Mutating a minibinder against a bacterial protein tyrosine phosphatase

The target is a bacterial protein tyrosine phosphatase: MAERVRPRVLFLCTHNAGRSQMAMGYFAHLAGDRASVFSGGSEPAAQVNPAAVAAMAEVGIDIAHARPRRWTDAIVEAADVVVSMGCGDTCPYFPGKRYENWDLADPAGLGVDAVRPIRDDIERRVRVLLAELGLSPASG

The starting binder: MSEEEKERIIERAKEELKRYLEENGSVEYFNEEFTEYYEENPEDYKILEMRTLDLGNGVFANVLLVRDKEGKLYIVLESIMRRR

A model of the two together, with the target as the first chain:
């Protein structure tokens, strides 16, 4: 498991526009700078999903300026924990890292009503991960 | 490179980002030219550090500390997050 003072957590999905952006936003919201949290996609979209932006704004988290990015082997290798959400088959494996796959619905093309349950599932999983890393929310 | 050296460099970057935020109202364009070049050529660099920095006022910045093949160091502004 990660032994550094600030674990490095990486959230990946296909487009880096919905699931991984929401996960990164929630993780940073709850952990602050006690961890490093990044995200990426295998096929990044041109922009963050507007329904995800709206859904996250409802809970006080602003991802409107997020810029979808392709993950690289280098950033995966640098991370301590890698969580994939629908793109894990293309993610390179490096020994000694914690790999997770979260089976989450794809928010692409959905309205905000359909994105809310995805957002809430992400919150639950992020809170579990934080607890497992010893990073219980300070601002809960 | 020692952890102390990395930490010193990251703290300097954090102070520069805080000043940039104060002066410009956002960090969106901080070091934009190099960040775009890095994104197009990531294989030319080694990542030495990945850090989420609390800039105050609910603004967080994700930075990478990277080294090129000649040993020169750079800060990449990878993404921005806000907390309300």
């Amino acid at each position: 498991m990660a032994e550094r003072v600030r674990p490095r957590v990486l959230f990946l999905c296909t487009h880096n526009a919905g699931r991984s952006q929401m996960a990164m936003g929630y993780f940073a919201h709850l952990a602050g700078d006690r961890a490093s949290v990044f995200s990426g996609g295998s096929e990044p979209a041109a922009q963050v999903n507007p329904a995800a932006v709206a859904a996250m704004a409802e809970v006080g988290i602003d991802i409107a300026h997020a810029r979808p990015r392709r993950w690289t082997d280098a950033i995966v290798e640098a991370a301590d924990v890698v969580v994939s959400m629908g793109c894990g088959d293309t993610c390179p494996y490096f020994p000694g890292k914690r790999y997770e796959n979260w089976d989450l619905a794809d928010p692409a093309g959905l309205g905000v009503d359909a994105v809310r349950p995805i957002r809430d599932d992400i919150e639950r999983r992020v809170r579990v991960l934080l607890a497992e890393l010893g990073l219980s929310p300070a601002s809960g | 490179m020692s952890e102390e050296e990395k930490e010193r460099i990251i703290e300097r970057a954090k102070e520069e980002l805080k000043r940039y935020l104060e002066e410009n109202g956002s960090v969106e364009y901080f070091n934009e030219e190099f960040t775009e070049y890095y994104e197009e050529n990531p294989e030319d660099y080694k990542i030495l550090e990945m850090r989420t920095l609390d800039l105050g006022n609910g603004v967080f910045a994700n930075v990478l500390l990277v080294r090129d093949k000649e040993g020169k160091l750079y800060i990449v502004l990878e993404s921005i997050m806000r907390r309300r």

All structures here are computed, and every change in binding is a prediction rather than a measurement.

Round 1. What happens with isoleucine in place of the binder's Met50, which rests against target Arg8, Phe38, Ile75 and Ala78 and makes a backbone hydrogen bond to target Ser36?

Prediction: The mutant is predicted to bind far worse, and the starting design remains the incumbent. No reliable complex emerges. Branched isoleucine may not fit a space that suits long, flexible methionine.

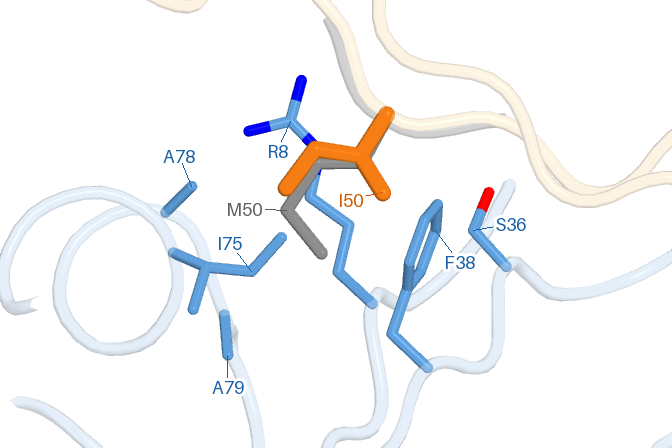
Isoleucine in place of Met50 near target Arg8, Ser36, Phe38 and Ile75, with the old side chain gray, the new one orange and target residues blue. Each close-up shows one of several predicted models, with close polar atoms joined by dashes; only those that persist from model to model count as bonds in the text.

Round 2. How does the binder fare with tryptophan in place of Arg51 and glutamine in place of Glu78? Arg51 lies against the like-charged target Arg6, while Glu78 touches target Phe38 and makes a backbone hydrogen bond to target Arg69.

Prediction: The pair is predicted to be harmless, but is not kept. Gln78 preserves both contacts, and Trp51 only grazes target Ser36 and Phe38. Removing the apparent repulsion brings no net gain here.

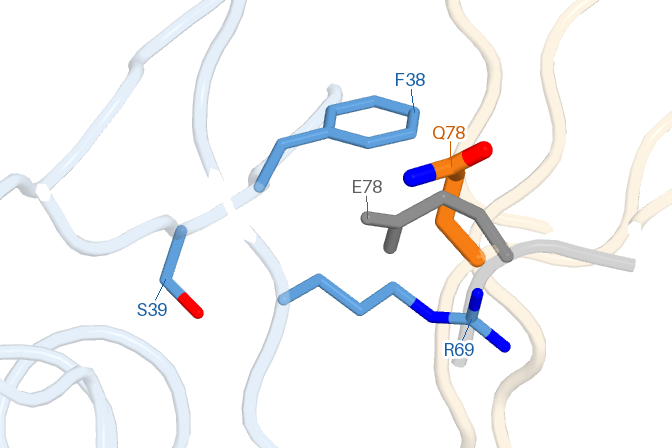
Glutamine in place of Glu78, with target Phe38 and Arg69.

Round 3. What about tyrosine in place of Phe60, a binder residue lying on target Gly32?

Prediction: The design is predicted to bind about as well, and the incumbent stays. The ring still covers Gly32, and the added hydroxyl seems to contribute little.

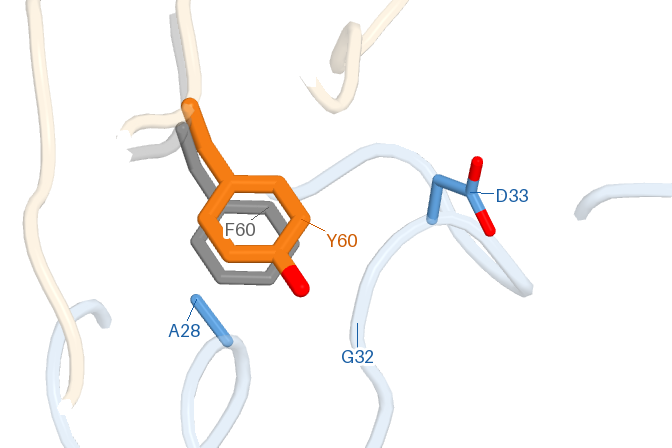
Tyrosine in place of Phe60, with target Ala28, Gly32 and Asp33.

Round 4. Binder Glu49 forms a salt bridge with target Arg8, and binder Arg83 touches target His29 and hydrogen bonds to its backbone. What follows from arginine in place of Glu49 and lysine in place of Arg83?

Prediction: Together they are predicted to be very harmful and are dropped. The binder's placement becomes uncertain. Losing the acid opposite Arg8 is a plausible cause, though Lys83 may share the blame.

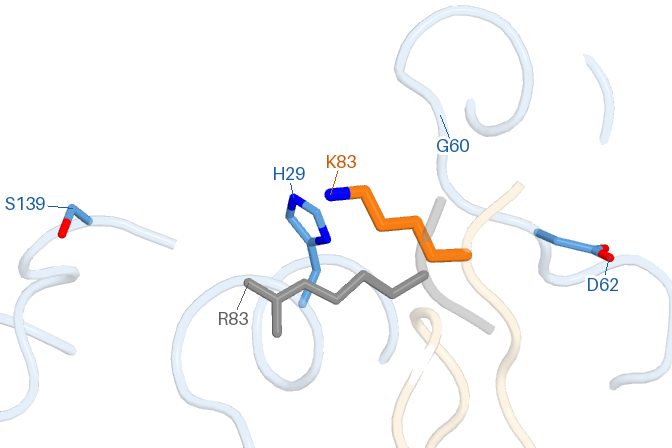
Lysine in place of Arg83, with target His29, Gly60 and Asp62.

Round 5. What do tyrosine in place of Thr52 and phenylalanine in place of Glu78 do? Thr52 hydrogen bonds to the backbone of target Val37, and Glu78 meets target Phe38 and Arg69.

Prediction: This variant is predicted to bind worse and is set aside. Phe78 keeps both partners, but Tyr52 gives up the hydrogen bond and leans on target Ala28 and Gly32, while binder Phe60 loses Gly32. Crowding at position 52 may be responsible, although neither mutation is tested alone.

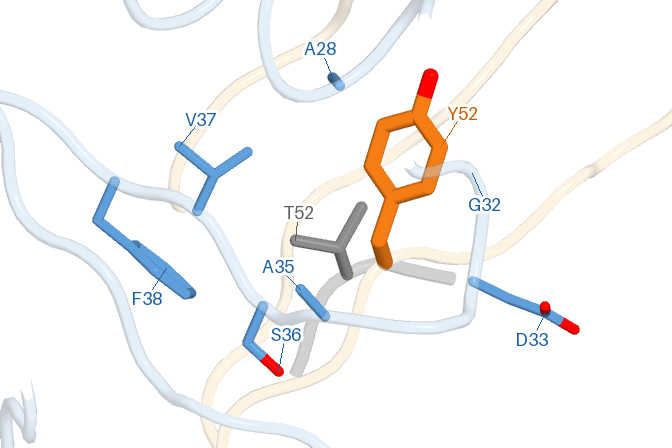
Tyrosine in place of Thr52, with target Ala28, Gly32 and Val37.

Round 6. Binder Glu7 only brushes target Arg6, whereas Glu49 pairs with target Arg8. What is expected of glutamine in place of Glu7 and isoleucine in place of Glu49?

Prediction: The double mutant is predicted to bind much worse, with no dependable arrangement on the target, and is discarded. Both variants lacking Glu49 fare badly, which suggests that its acid matters, but each carries a second mutation.

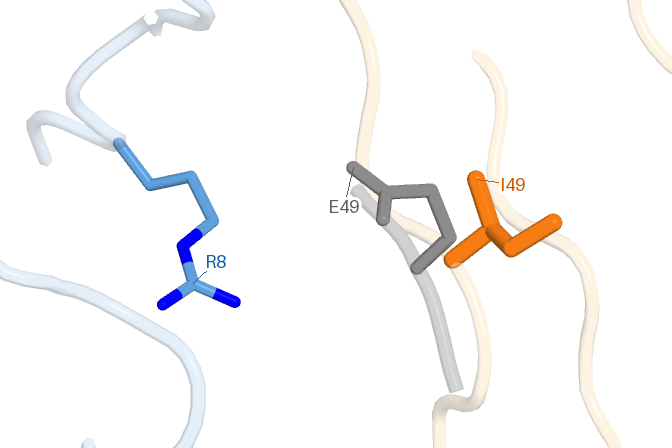
Isoleucine in place of Glu49, with target Arg8.

Round 7. What comes of valine in place of Ala13, which has no lasting target contact, and tyrosine in place of Glu39, which lies against target Arg69 in a salt bridge?

Prediction: The pair is predicted to be helpful, giving a new incumbent. Val13 stays off the target. Tyr39 lies against Arg69, and binder Glu36 gains salt bridges to target Arg67 and Arg69. A ring may suit arginine's flat, charged end while a neighboring acid supplies the countercharge, but Val13 could also contribute.

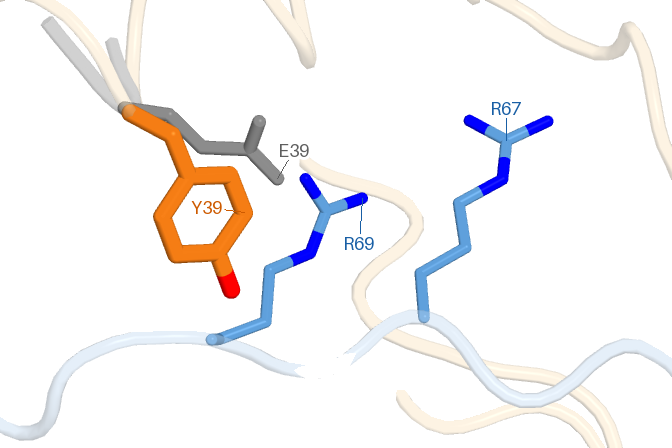
Tyrosine in place of Glu39, with target Arg67 and Arg69.

Round 8. How does the design respond to isoleucine in place of Phe60, which covers target Gly32, and glutamate in place of the binder's own Arg67, which has no regular target partner?

Prediction: It is predicted to bind better, and both mutations are carried forward. Ile60 lightly touches target Ala28, and Glu67 finds no partner. Binder Met81 shifts from target Met24 toward Gly25 and His29, and binder Asp54 no longer sits close to the like charge of target Asp33. A subtle reseating may explain the gain, which cannot be assigned to either mutation.

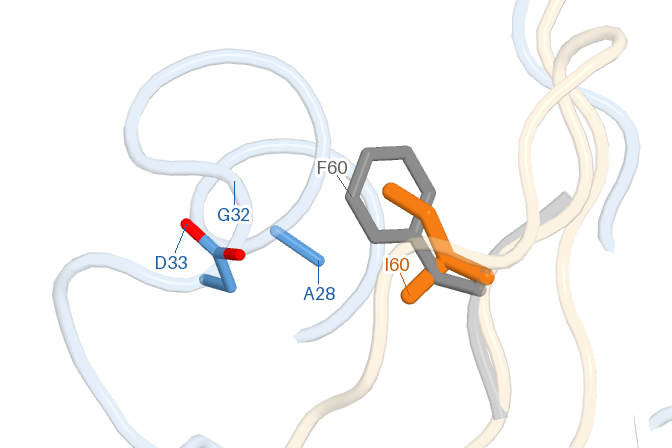
Isoleucine in place of Phe60, with target Ala28, Gly32 and Asp33.

Round 9. Binder Leu48 makes only glancing contact with target Arg8. What does arginine in place of Leu48 do?

Prediction: It is predicted to be very harmful and is rejected. Arg48 makes no stable target contact, binder Met50 loses target Ile75, and salt bridges to target Arg6 and Arg67 disappear. The charge may unsettle the binder's first strand or be repelled by the target's arginines.

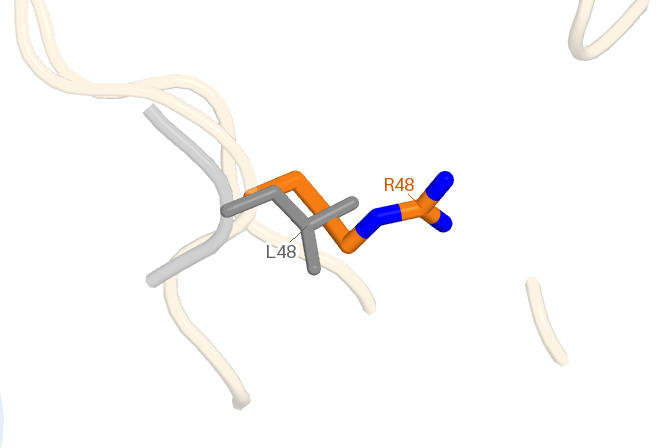
Arginine in place of Leu48, with no target residue close enough to draw.

Round 10. What is the effect of aspartate in place of both Asn31 and Asn57, binder loop residues without steady target contacts?

Prediction: The mutant is predicted to bind worse, so the incumbent stands. Neither aspartate engages the target, yet binder Met81 and Arg83 lose contacts with target His29. The effect appears indirect.

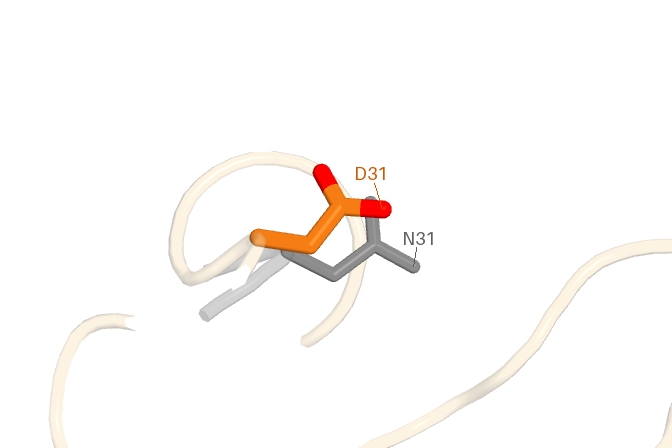
Aspartate in place of Asn31, with no target residue within drawing range.

Round 11. And what about aspartate in place of Asn57 alone, at that same noncontacting loop position?

Prediction: This is predicted to be harmless, though it is not adopted. Asp57 still has no partner. The previous loss therefore points to Asp31, alone or in combination, for reasons the contacts do not reveal.

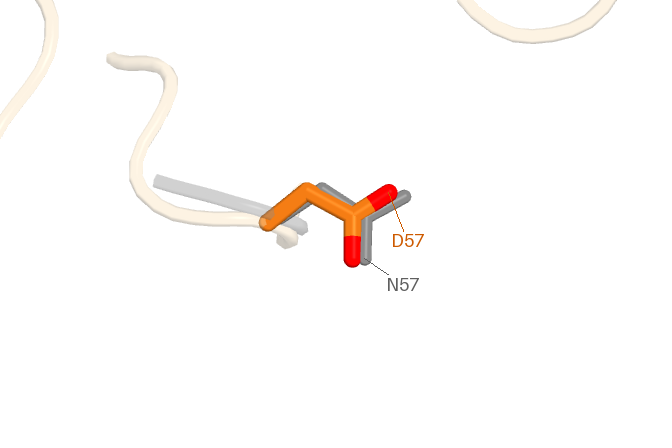
Aspartate in place of Asn57, with no target residue near enough to show.

Round 12. Binder Glu32 forms a salt bridge with target Arg67, and binder Ile47 touches target Ala74 and Ile75. What happens with phenylalanine in place of Glu32 and valine in place of Ile47?

Prediction: The combination is predicted to be harmful and is dropped. Phe32 meets Arg67 without pairing its charge. The shorter Val47 reaches only Ala74, and binder Met50 also loses Ile75. Either the missing salt bridge or the thinner hydrophobic cover could account for it.

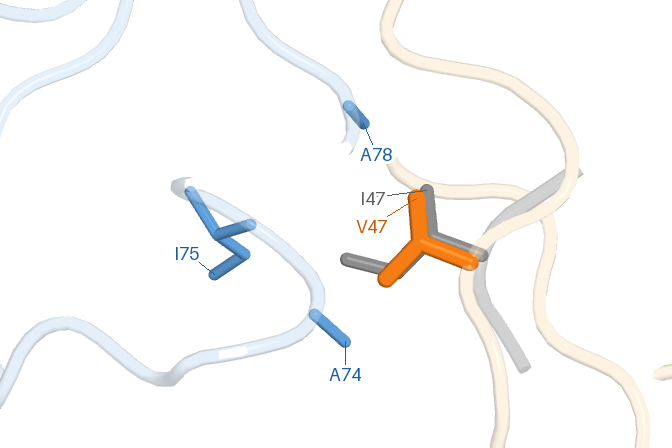
Valine in place of Ile47, with target Ala74, Ile75 and Ala78.

Round 13. What about glutamine in place of Arg84, the binder's terminal residue, which touches target Gly60 and shares a backbone hydrogen bond with it?

Prediction: The variant is predicted to bind much as before and is not kept. Gln84 retains both interactions, probably because a bond between backbones asks little of the side chain.

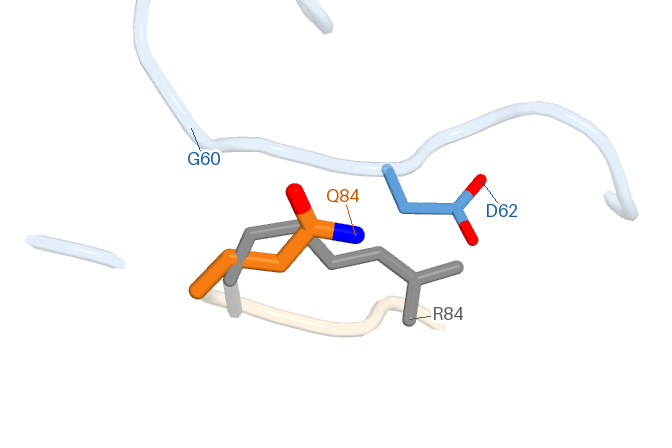
Glutamine in place of Arg84, with target Gly60 and Asp62.

Round 14. Ala61, in the binder's second strand, has no persistent target contact. What does valine in place of Ala61 bring?

Prediction: The design is predicted to bind better and becomes the incumbent. Val61 also stays off the target, but binder Thr52 gains a backbone hydrogen bond to target Ser36, Glu78 a salt bridge to target Arg69, and Ile80 a contact with target Met24. Valine favors strands and may steady the sheet that presents these residues.

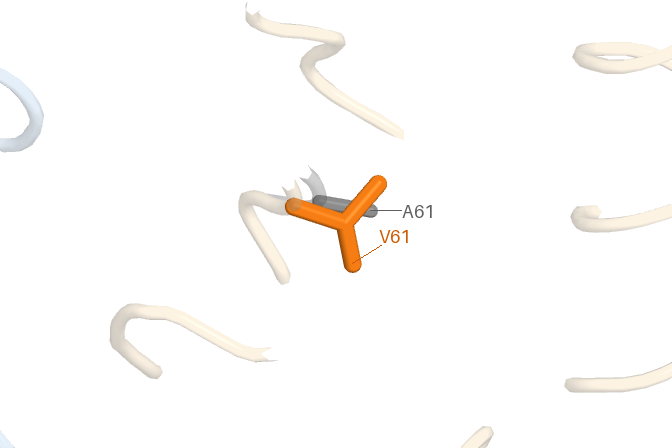
Valine in place of Ala61, with no target residue close enough to draw.

Round 15. What follows from leucine in place of Tyr39, whose ring lies against target Arg69?

Prediction: Leucine is predicted to be very harmful, so tyrosine stays. Leu39 still touches Arg69, but the salt bridges from binder Glu32 to target Arg67 and from binder Glu36 to target Arg69 vanish. Hydrophobic contact alone seems insufficient, since tyrosine's ring and hydroxyl offer arginine interactions that leucine cannot.

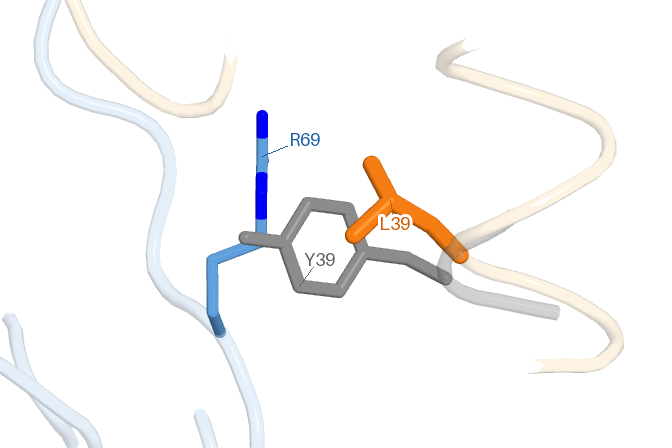
Leucine in place of Tyr39, with target Arg69.

Round 16. How does the binder fare with leucine in place of Arg51, which lies against target Arg6, and phenylalanine in place of Ile80, which touches target Met24?

Prediction: It is predicted to bind worse, and neither mutation is kept. Leu51 only skims target Ser36 and Phe38, Phe80 moves to target His65, and binder Lys14 and Asp54 lose target Asp33. This round cannot separate the two effects.

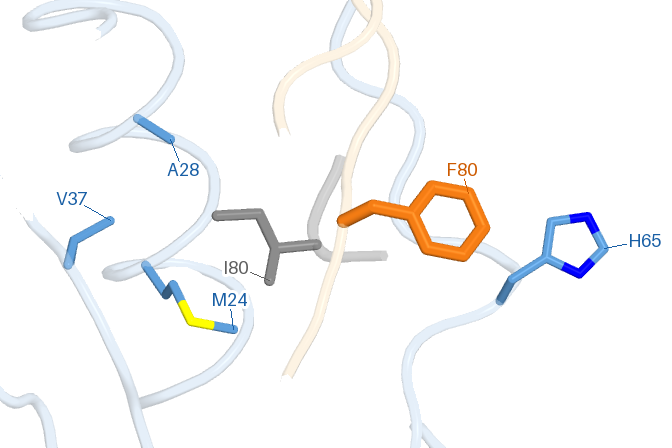
Phenylalanine in place of Ile80, with target Met24 and His65.

Round 17. What if leucine in place of Arg51, the neighbor of target Arg6, is the only mutation?

Prediction: The mutant is predicted to bind far worse and is rejected. Leu51 again makes little contact, and binder Thr52 loses its backbone bond to target Ser36. Leucine thus suffices for a loss, which Phe80 may have softened. Since tryptophan was tolerated in an earlier pair, a long side chain with a flat end may matter more than charge.

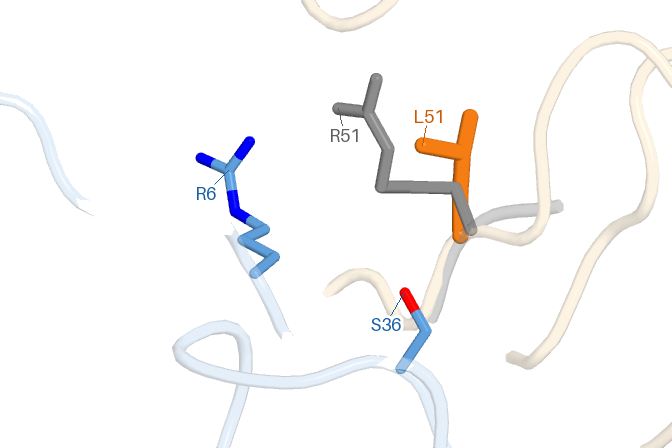
Leucine in place of Arg51, with target Arg6 and Ser36.

Round 18. Binder Thr52 hydrogen bonds to target Ser36 and Val37, and binder Arg82 pairs its backbone with that of target Asp62. What comes of leucine in place of Thr52 and tyrosine in place of Arg82?

Prediction: The pair is predicted to be very harmful and is discarded. Tyr82 keeps the backbone bond and touches target Asp62 and His65, while Leu52 loses both bonds and turns to target Ala28. As in round 5, this suggests a need for threonine's small, hydroxyl-bearing side chain, without isolating it.

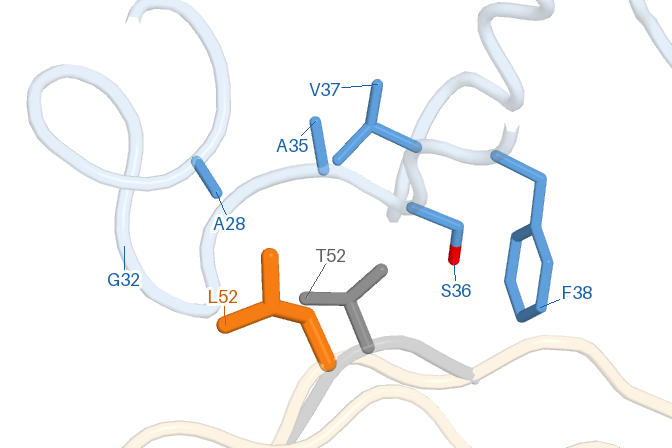
Leucine in place of Thr52, with target Ala28, Ser36 and Val37.

Round 19. What do alanine in place of Val63, which brushes target Phe38, and valine in place of Ile80, which touches target Met24, do to the design?

Prediction: They are predicted to be harmless, and the incumbent is retained. Both smaller residues keep those contacts, suggesting that the lost bulk is dispensable.

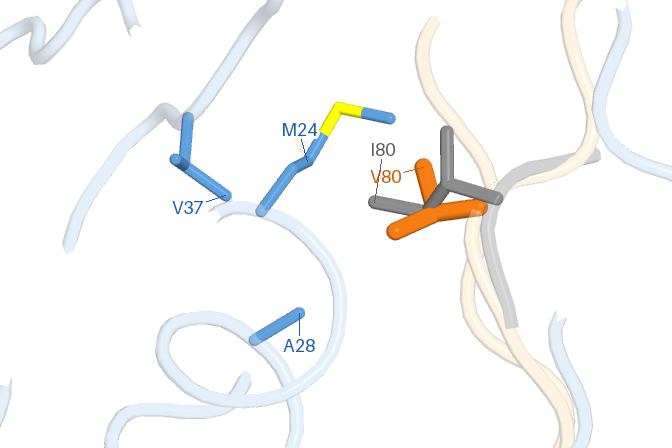
Valine in place of Ile80, with target Met24, Ala28 and Val37.

The best design overall comes from round 14. It carries Val13, Tyr39, Ile60, Val61 and Glu67, and is predicted to bind far better than the start.

Its sequence is: MSEEEKERIIERVKEELKRYLEENGSVEYFNEEFTEYYYENPEDYKILEMRTLDLGNGVIVNVLLVEDKEGKLYIVLESIMRRR

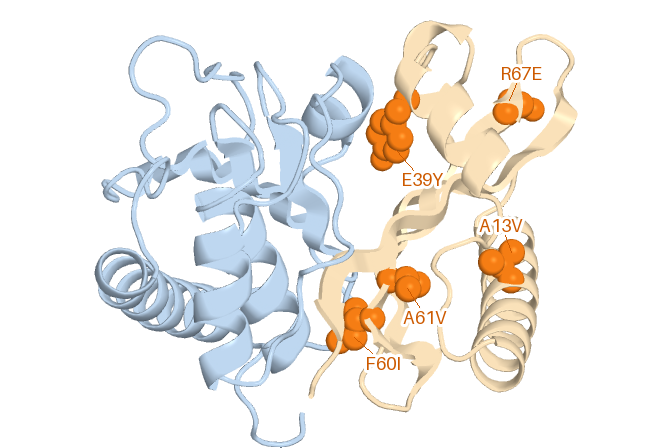
The whole final complex, with the target pale blue, the binder pale orange and side chains that differ from the start as orange spheres.

The predictions favor a binder strand laid along target Ser36 to Phe38, with flexible Met50 and small, polar Thr52 making hydrogen bonds and Ile47 covering target Ala74 and Ile75. At target Arg67 and Arg69, they favor tyrosine at binder position 39 supported by acids at 32 and 36. The binder's tail lays hydrophobic residues 80 and 81 on the target helix around Met24 to His29, then pairs its backbone with target Gly60 and Asp62. Behind the interface, strand-forming valine is preferred to alanine at binder position 61.

In the binder, the predictions argue against isoleucine at 50, arginine at 48 and leucine at 39 or 51. Evidence from paired mutations also cautions against bulk at 52, aspartate at 31 and removing the acid at 49.